# Reviewing a minibinder against a RimJ/RimL family N-acetyltransferase

The target, an Actinomycetes RimJ/RimL family N-acetyltransferase: MSSSQYAAIGVHDSIWTGRRVRLRGLEPKEWPRFRDNDLNTTNQRHGDRVHPPRSDASYERWAAEQAVRTESDELWLVIADVNDDRPVGSIRTLRADPTAGLFWYGVAIFKEEQRRGYASEAIRIVQRYMFGERRYTKCQAEVFGDNAASLGLHQSLGFVLEGRLRKASFREGSRQDIVIFGMTIEEFRNLR

The starting 63-residue minibinder: SDLEDIDPVGKSGKPTTPKERERQAAAEQANEILQIMRESGASKEDLQDYRDNIEDWLERRFG

Predicted complex (target, then binder):
């Protein structure tokens, strides 16, 4: 569906649609794009860790299960380009604690789609939803200390450096630090 | 490392406005992150890219 079709049906009134991205559910048929992105183990390592290879059947089952998950505050959403709806990555919330009003998130942009502003906008959409519709008051993220792109992204989004977990991860035979970023709802509102 | 830290006060000297204090805090955090990257073994190219992007962002955000 083109952006003119979206405008005609009022999609631009959705909190899930920004200038560059639309956050949406995963369709089961989309599993091959996510498998293909995982073939790059250097990129996989930057996002989490290198994982053992998975069969096409494993990805297909994952996508089918993911596509029908019941709504919860632990979101998993496709980041899609607003113009052609192609998937460019994913964003999810983690460890959502409605009593504390605290959630964590993770974002992954496909290698070929990086540096186009997709991650920053996806993060802002999730922040607006969790703060404005779900009564959360703080979000947090973990970033590997050697992940320059993600460290720069969080700085430029106005996140506050809240901690450094020394030698808290292991990759390529050595330990790496984990950097903790946080942003309160008050800090988010003051970005305007 | 090969790279200089970001100047937290810029040409304005001692910051006296809320905007100038906000810029100082952002630059000081950016330098802390830069040091973490150095200690984590980030490449020279990654360090330079980070520094350039943050300098550009500081200029856009604070002028």
């Amino acid at each position: 569906m083109s952006s003119s079709q979206y405008a005609a049906i009022g999609v631009h009134d959705s909190i899930w649609t920004g200038r560059r991205v639309r956050l949406r559910g995963l369709e089961p048929k989309e599993w091959p794009r996510f498998r293909d992105n995982d073939l790059n183990t250097t990129n996989q390592r930057h996002g989490d860790r290198v994982h053992p290879p998975r069969s096409d059947a494993s990805y297909e089952r994952w996508a089918a299960e993911q596509a029908v998950r019941t709504e919860s505050d632990e979101l998993w959403l496709v980041i899609a380009d607003v113009n052609d709806d192609r998937p460019v990555g994913s964003i999810r919330t983690l460890r959502a604690d409605p009593t504390a009003g605290l959630f964590w998130y993770g974002v992954a942009i496909f290698k070929e789609e990086q540096r186009r502003g997709y991650a920053s906008e996806a993060i802002r959409i999730v922040q607006r939803y969790m703060f404005g519709e779900r009564r959360y008051t703080k979000c947090q993220a973990e970033v590997f200390g050697d992940n320059a792109a993600s460290l720069g992204l969080h700085q430029s989004l106005g996140f506050v450096l809240e901690g450094r977990l020394r030698k808290a991860s292991f990759r390529e035979g050595s330990r790496q630090d984990i950097v903790i970023f946080g942003m309160t709802i008050e800090e988010f509102r003051n970005l305007r | 490392s090969d790279l200089e830290d970001i100047d937290p006060v810029g040409k304005s000297g001692k910051p006296t406005t809320p905007k100038e204090r906000e810029r100082q805090a952002a630059a000081e955090q950016a330098n802390e992150i830069l040091q973490i990257m150095r200690e984590s073994g980030a490449s020279k190219e990654d360090l330079q890219d980070y520094r350039d992007n943050i300098e550009d962002w500081l200029e856009r955000r604070f002028g």

The site includes a target helix running through A148, L151, G152, Q155 and S156, strand residues L161, R164, V179 and F181, and loop residues R115, G145 and D177. The binder meets it with helix 1 (contacts from A26 to S40) and helix 2 (D46 to W57). All mutations are in the binder, and residues numbered above 63 belong to the target. Every structure and binding outcome here is computed, not measured.

## 1. I36T, E39R, D49N

I36 rests against target R164 and V179, while E39 and D49 form salt bridges with R164 and R115, respectively. The variant ranks lower than the start. T36 touches only G145, N49 has no lasting partner, and R39 pairs with D177 but puts positive charge beside R164. Any of these could contribute.

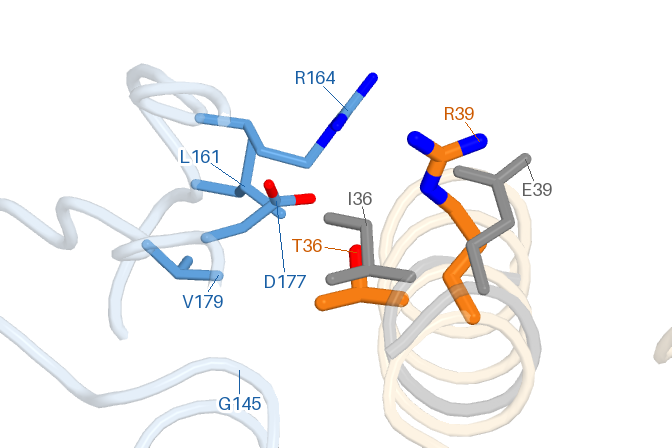
I36T and E39R near target G145, R164, D177 and V179, with old side chains gray, new ones orange and target residues blue. In every panel, a dashed line is a polar contact in that particular model; the text follows the consensus of the predictions, so the two can differ.

## 2. W57Y

W57, in helix 2, lies against target S156 and hydrogen-bonds to its backbone. The mutation is predicted to be neutral. Tyrosine keeps the packing without the hydrogen bond, suggesting that the bond adds little.

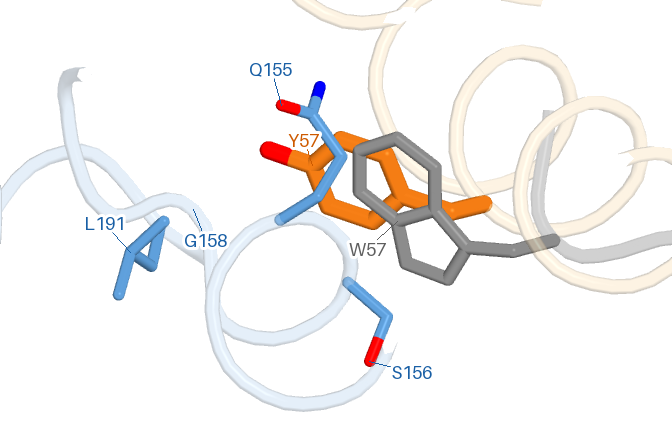
W57Y with target Q155, S156 and G158.

## 3. I36Y

An aromatic ring replaces the branched side chain that covers target R164 and V179. This design is predicted to bind more weakly. Y36 keeps both partners and, like I33, now reaches L161. The contacts do not explain the loss, though the ring may fit less well than isoleucine.

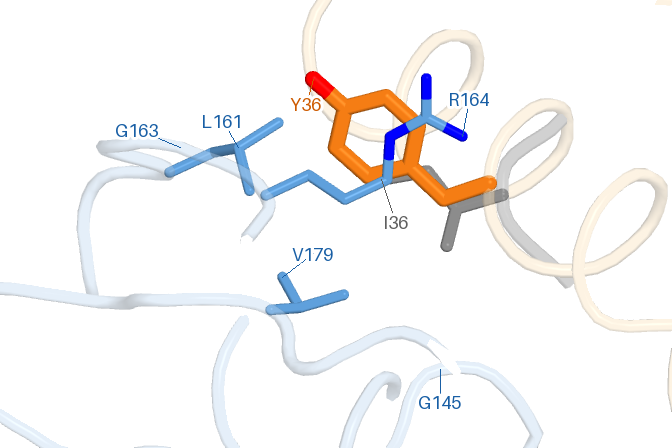
I36Y with target L161, R164 and V179.

## 4. G13S

G13 sits in a binder loop with no lasting target contact. The ranking is essentially unchanged. Serine finds no partner either, and the D49 salt bridge to target R115 disappears, hinting that it is dispensable.

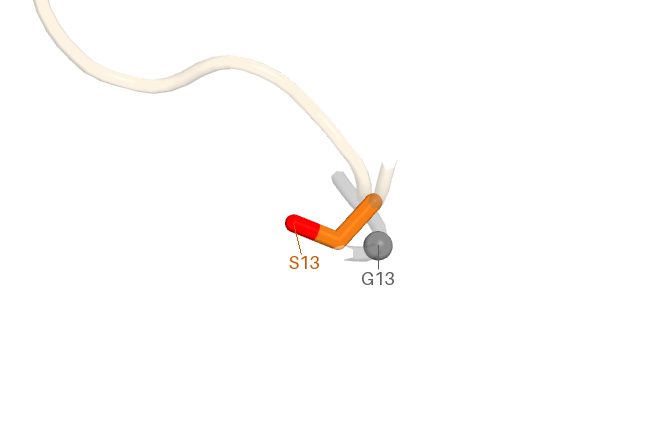
G13S, with no target residue close enough to draw.

## 5. Y50H

Y50, in helix 2, lies over target G152. Histidine comes out level in the prediction. It leans on Q155 instead, and binder R61 gains a hydrogen bond to the N190 backbone. The position appears to tolerate a smaller, more polar ring.

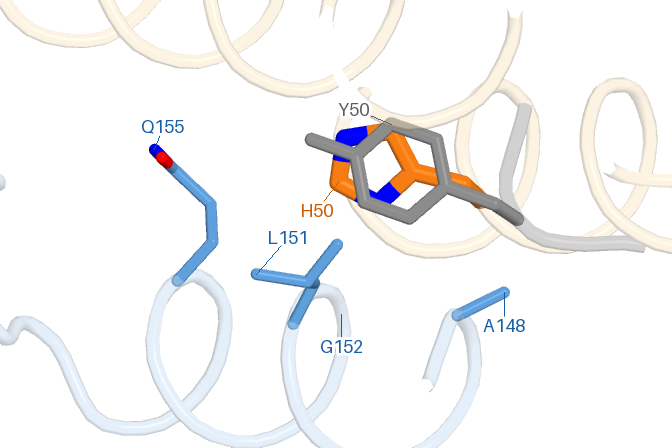
Y50H with target L151, G152 and Q155.

## 6. Q29Y, D46E, I54V

Q29 hydrogen-bonds to target Q155 and the backbones of F159 and L161, and packs against V160. D46 touches A148, and I54 touches Q155. The combination is predicted to be deleterious.

E46 retains its contact, and Y29 keeps the backbone bonds. However, Y29 loses V160 and the Q155 hydrogen bond, V54 only grazes Q155, and A26 loses its backbone bond to that residue. Weaker support around Q155 is a plausible cause.

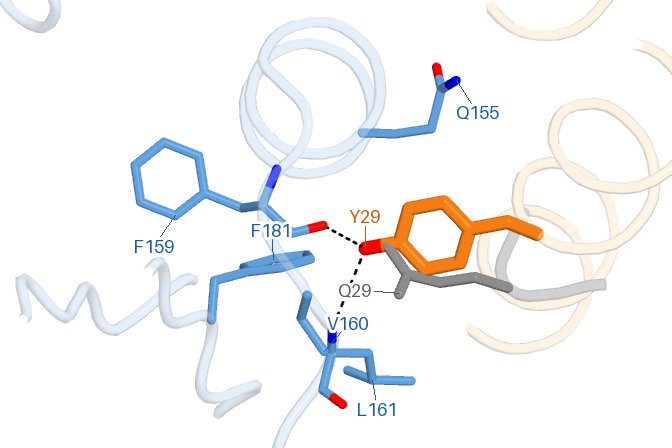
Q29Y with target Q155, F159, V160 and L161.

## 7. M37F, S40F, Y50I

M37 contacts target A148 and L151, S40 sits against G145 and D146, and Y50 covers G152. The variant ranks far lower, and no reliable binding arrangement emerges. Two new phenyl rings may crowd helix 1 against the target, but the three mutations cannot be separated.

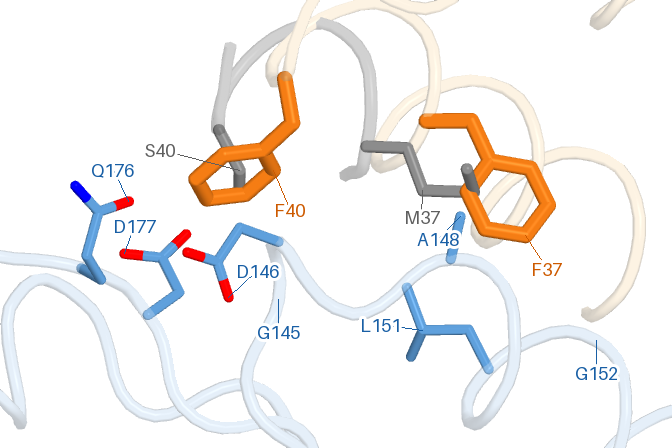
S40F and M37F with target G145, D146, A148 and L151.

## 8. E39K, D49A, Y50E

These mutations alter the salt-bridge partners of target R164 (E39) and R115 (D49), along with the ring over G152 (Y50). The predicted net effect is neutral, so the start remains the best design so far.

K39 pairs with D177 despite the nearby positive R164. A49 has no partner, but E50 takes over the R115 bridge and touches A148. The new pairs may compensate for the old.

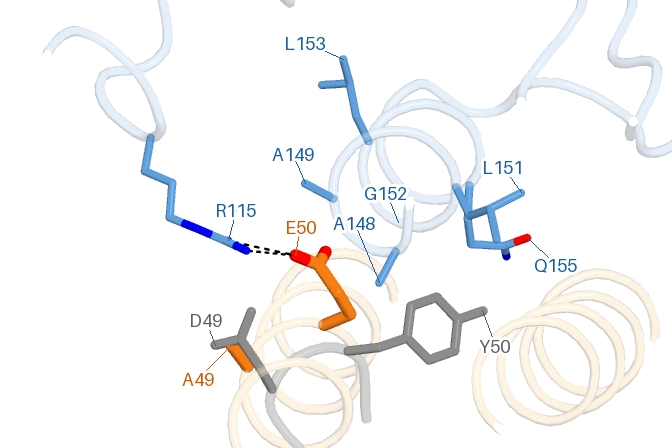
Y50E and D49A with target R115, A148 and G152.

## 9. A26N, I33F, I54T

The backbone of A26 hydrogen-bonds to target Q155, I33 nestles among L151, Q155 and F181, and I54 also meets Q155. The design comes out far behind in the prediction.

N26 keeps its bond and F33 adds L161, but T54 hardly reaches Q155. The unmutated Q29 loses its F159 bond and its packing on Q155 and V160. The larger F33 may displace it, although the shorter, polar T54 could also be responsible.

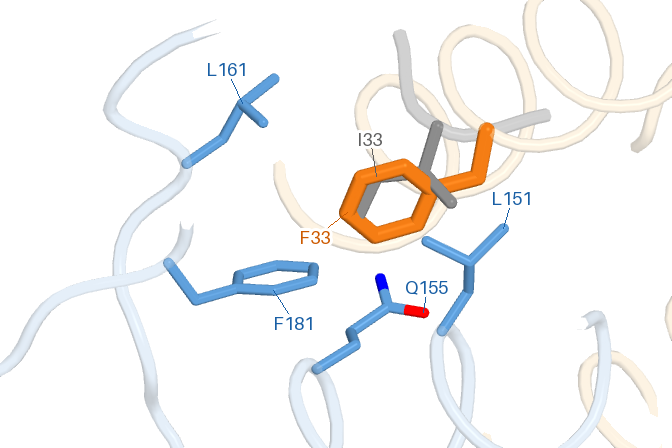
I33F with target L151, Q155, L161 and F181.

## 10. S40N

S40, at the end of helix 1's contact face, touches target G145 and D146. Asparagine is predicted to bind more tightly, and this becomes the best design so far.

N40 keeps both contacts and reaches D177, hydrogen-bonding to its side chain and backbone. The longer amide probably earns the gain through these bonds, even though E39 now lies near the like-charged D177.

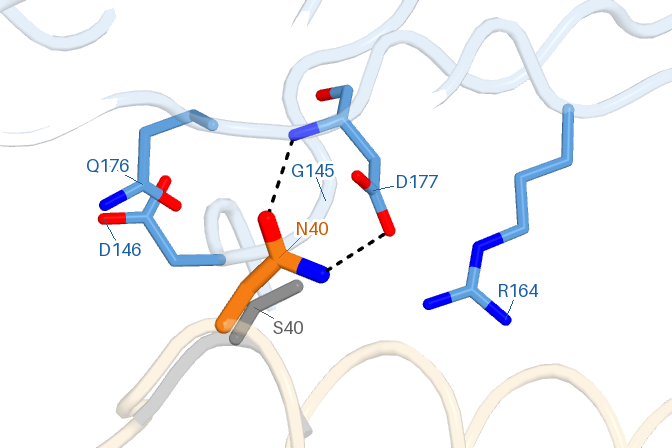
S40N with target G145, D146 and D177.

## 11. I36R, E39K, Y50R

In the S40N design, I36 covers target R164 and V179, E39 pairs with R164, and Y50 touches L151 and G152. The combination is predicted to be strongly deleterious, and its placement on the target is uncertain. Since trial 8 accommodates K39, suspicion falls on the arginines or the accumulated positive charge, particularly near R164.

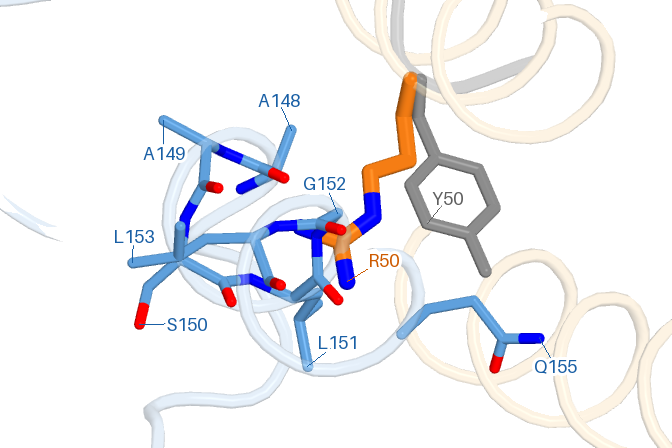
Y50R, with the variant laid onto the earlier design's pose, near target A148, L151, G152 and Q155.

## 12. I36S

A small polar side chain replaces the isoleucine against target R164 and V179. This variant ranks far below the S40N design. Serine merely brushes those residues, G145 and D177. Lost nonpolar packing is the likely cost, and together with I36Y this suggests that shape matters too.

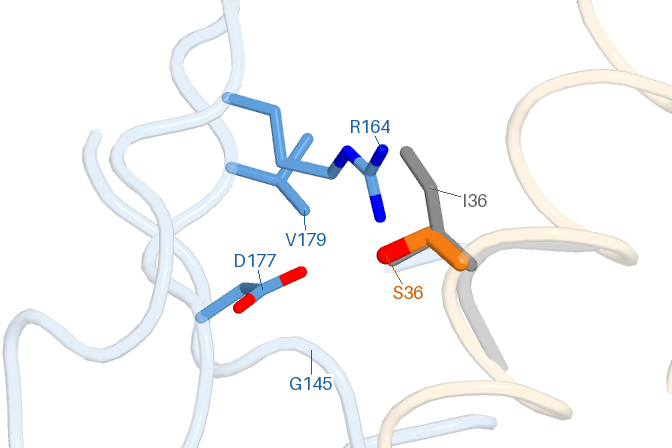
I36S with target G145, R164, D177 and V179.

## 13. D49L, N53M, W57Y

On helix 2, D49 now has no lasting partner and N53 only grazes target R115. W57 touches Q155 and S156 and bonds to the S156 backbone. The trio is predicted to be beneficial and joins S40N in the best design so far.

M53 lies across A149 and G152, where small target residues leave room for a flexible nonpolar chain. L49 makes only glancing contacts, and Y57 keeps its S156 packing. With W57Y neutral in trial 2, M53 is the likeliest contributor, though it is never tested alone.

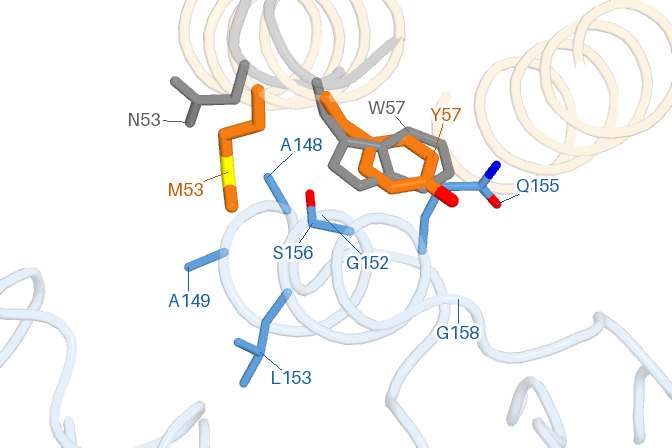
W57Y and N53M with target A149, G152 and S156.

## 14. Q29E, N40Q, I54R

Q29 bonds to target Q155, F159 and L161, N40 bonds to D177, and I54 rests on Q155. Predicted binding is much weaker.

Q40 preserves the D177 bonds, and R54 keeps Q155 while adding a bond to S156. E29, however, retains only L161, and A26 loses its Q155 bond. Glutamate lacks glutamine's side-chain hydrogen-bond donor, which may explain the damage, but the other mutations cannot be excluded.

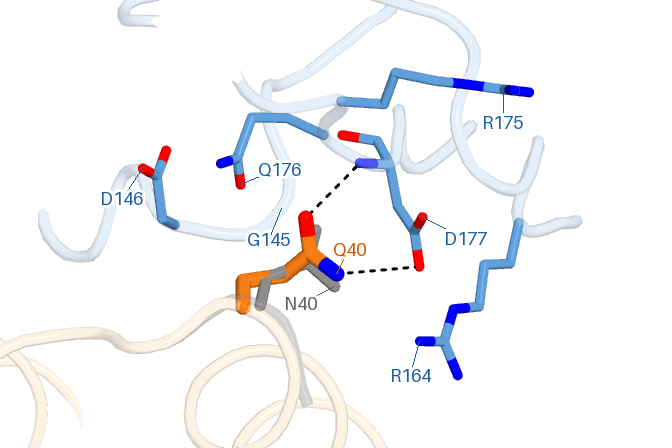
N40Q with target G145, D146 and D177.

## 15. T16S, Y50F, D52Q

T16, in a loop, and D52, in helix 2, have no lasting target contacts, while Y50 covers target L151 and G152. The variant ranks alongside the best design so far. F50 makes the same contacts and the other two make none, so the tyrosine hydroxyl appears unnecessary.

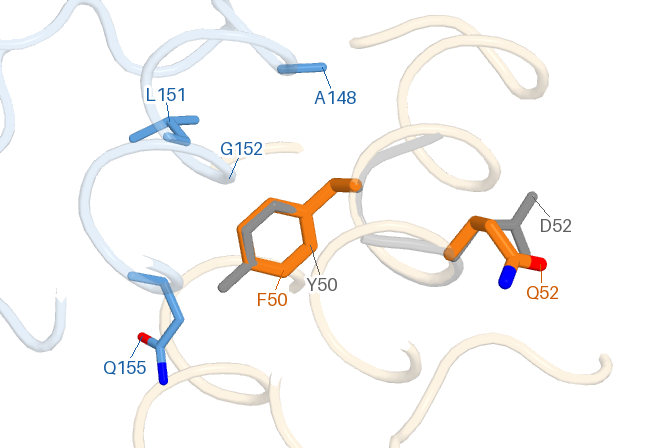
Y50F and D52Q with target A148, L151 and G152.

## 16. E32G, E39D, R60K

E32 touches target L161, E39 pairs with R164 close to D177, and R60 skims S156. The prediction shows no clear change, and the mutations are not kept. G32 and K60 lose their contacts, while the shorter D39 holds the R164 bridge without approaching D177. Either the lost contacts are minor or reduced repulsion offsets them.

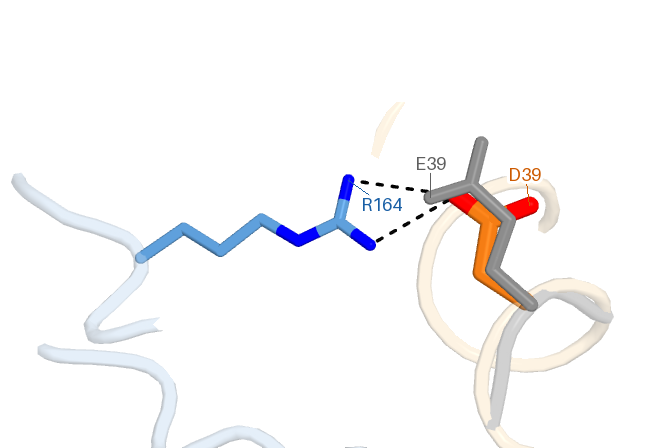
E39D with target R164.

## The resulting design

The best design overall comes from trial 13 and carries S40N, D49L, N53M and W57Y. It ranks far higher than the start, with a confidently predicted interface.

Its sequence: SDLEDIDPVGKSGKPTTPKERERQAAAEQANEILQIMRENGASKEDLQLYRDMIEDYLERRFG

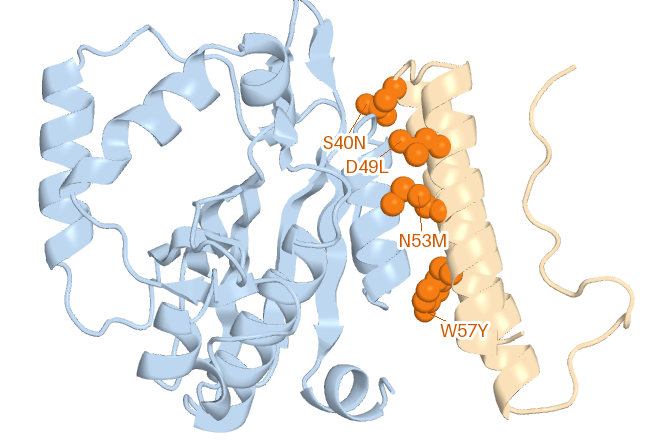
The final complex, with the target pale blue, the binder pale orange and side chains that differ from the start as orange spheres.

## What this target wants

On binder helix 1, the predictions favor isoleucine at 36 against target R164 and V179, and an amide at 40 that hydrogen-bonds to D177. These have the clearest single-mutation evidence. They also favor keeping Q29, with its bonds to Q155, F159 and L161, and the aliphatic I33 and M37 around L151, although those positions change only in combinations.

On helix 2, they favor nonpolar coverage of the target helix, with methionine at 53 over A149 and G152, isoleucine at 54 against Q155, and tyrosine or tryptophan at 57 against S156. Position 50 accepts several side chains, and the salt bridges from 39 and 49 appear replaceable.

The predictions argue against shrinking or enlarging I36 and against disturbing the contacts around Q155. More tentatively, they disfavor bulky rings at 33, 37 and 40, and clustered positive charge near target R164.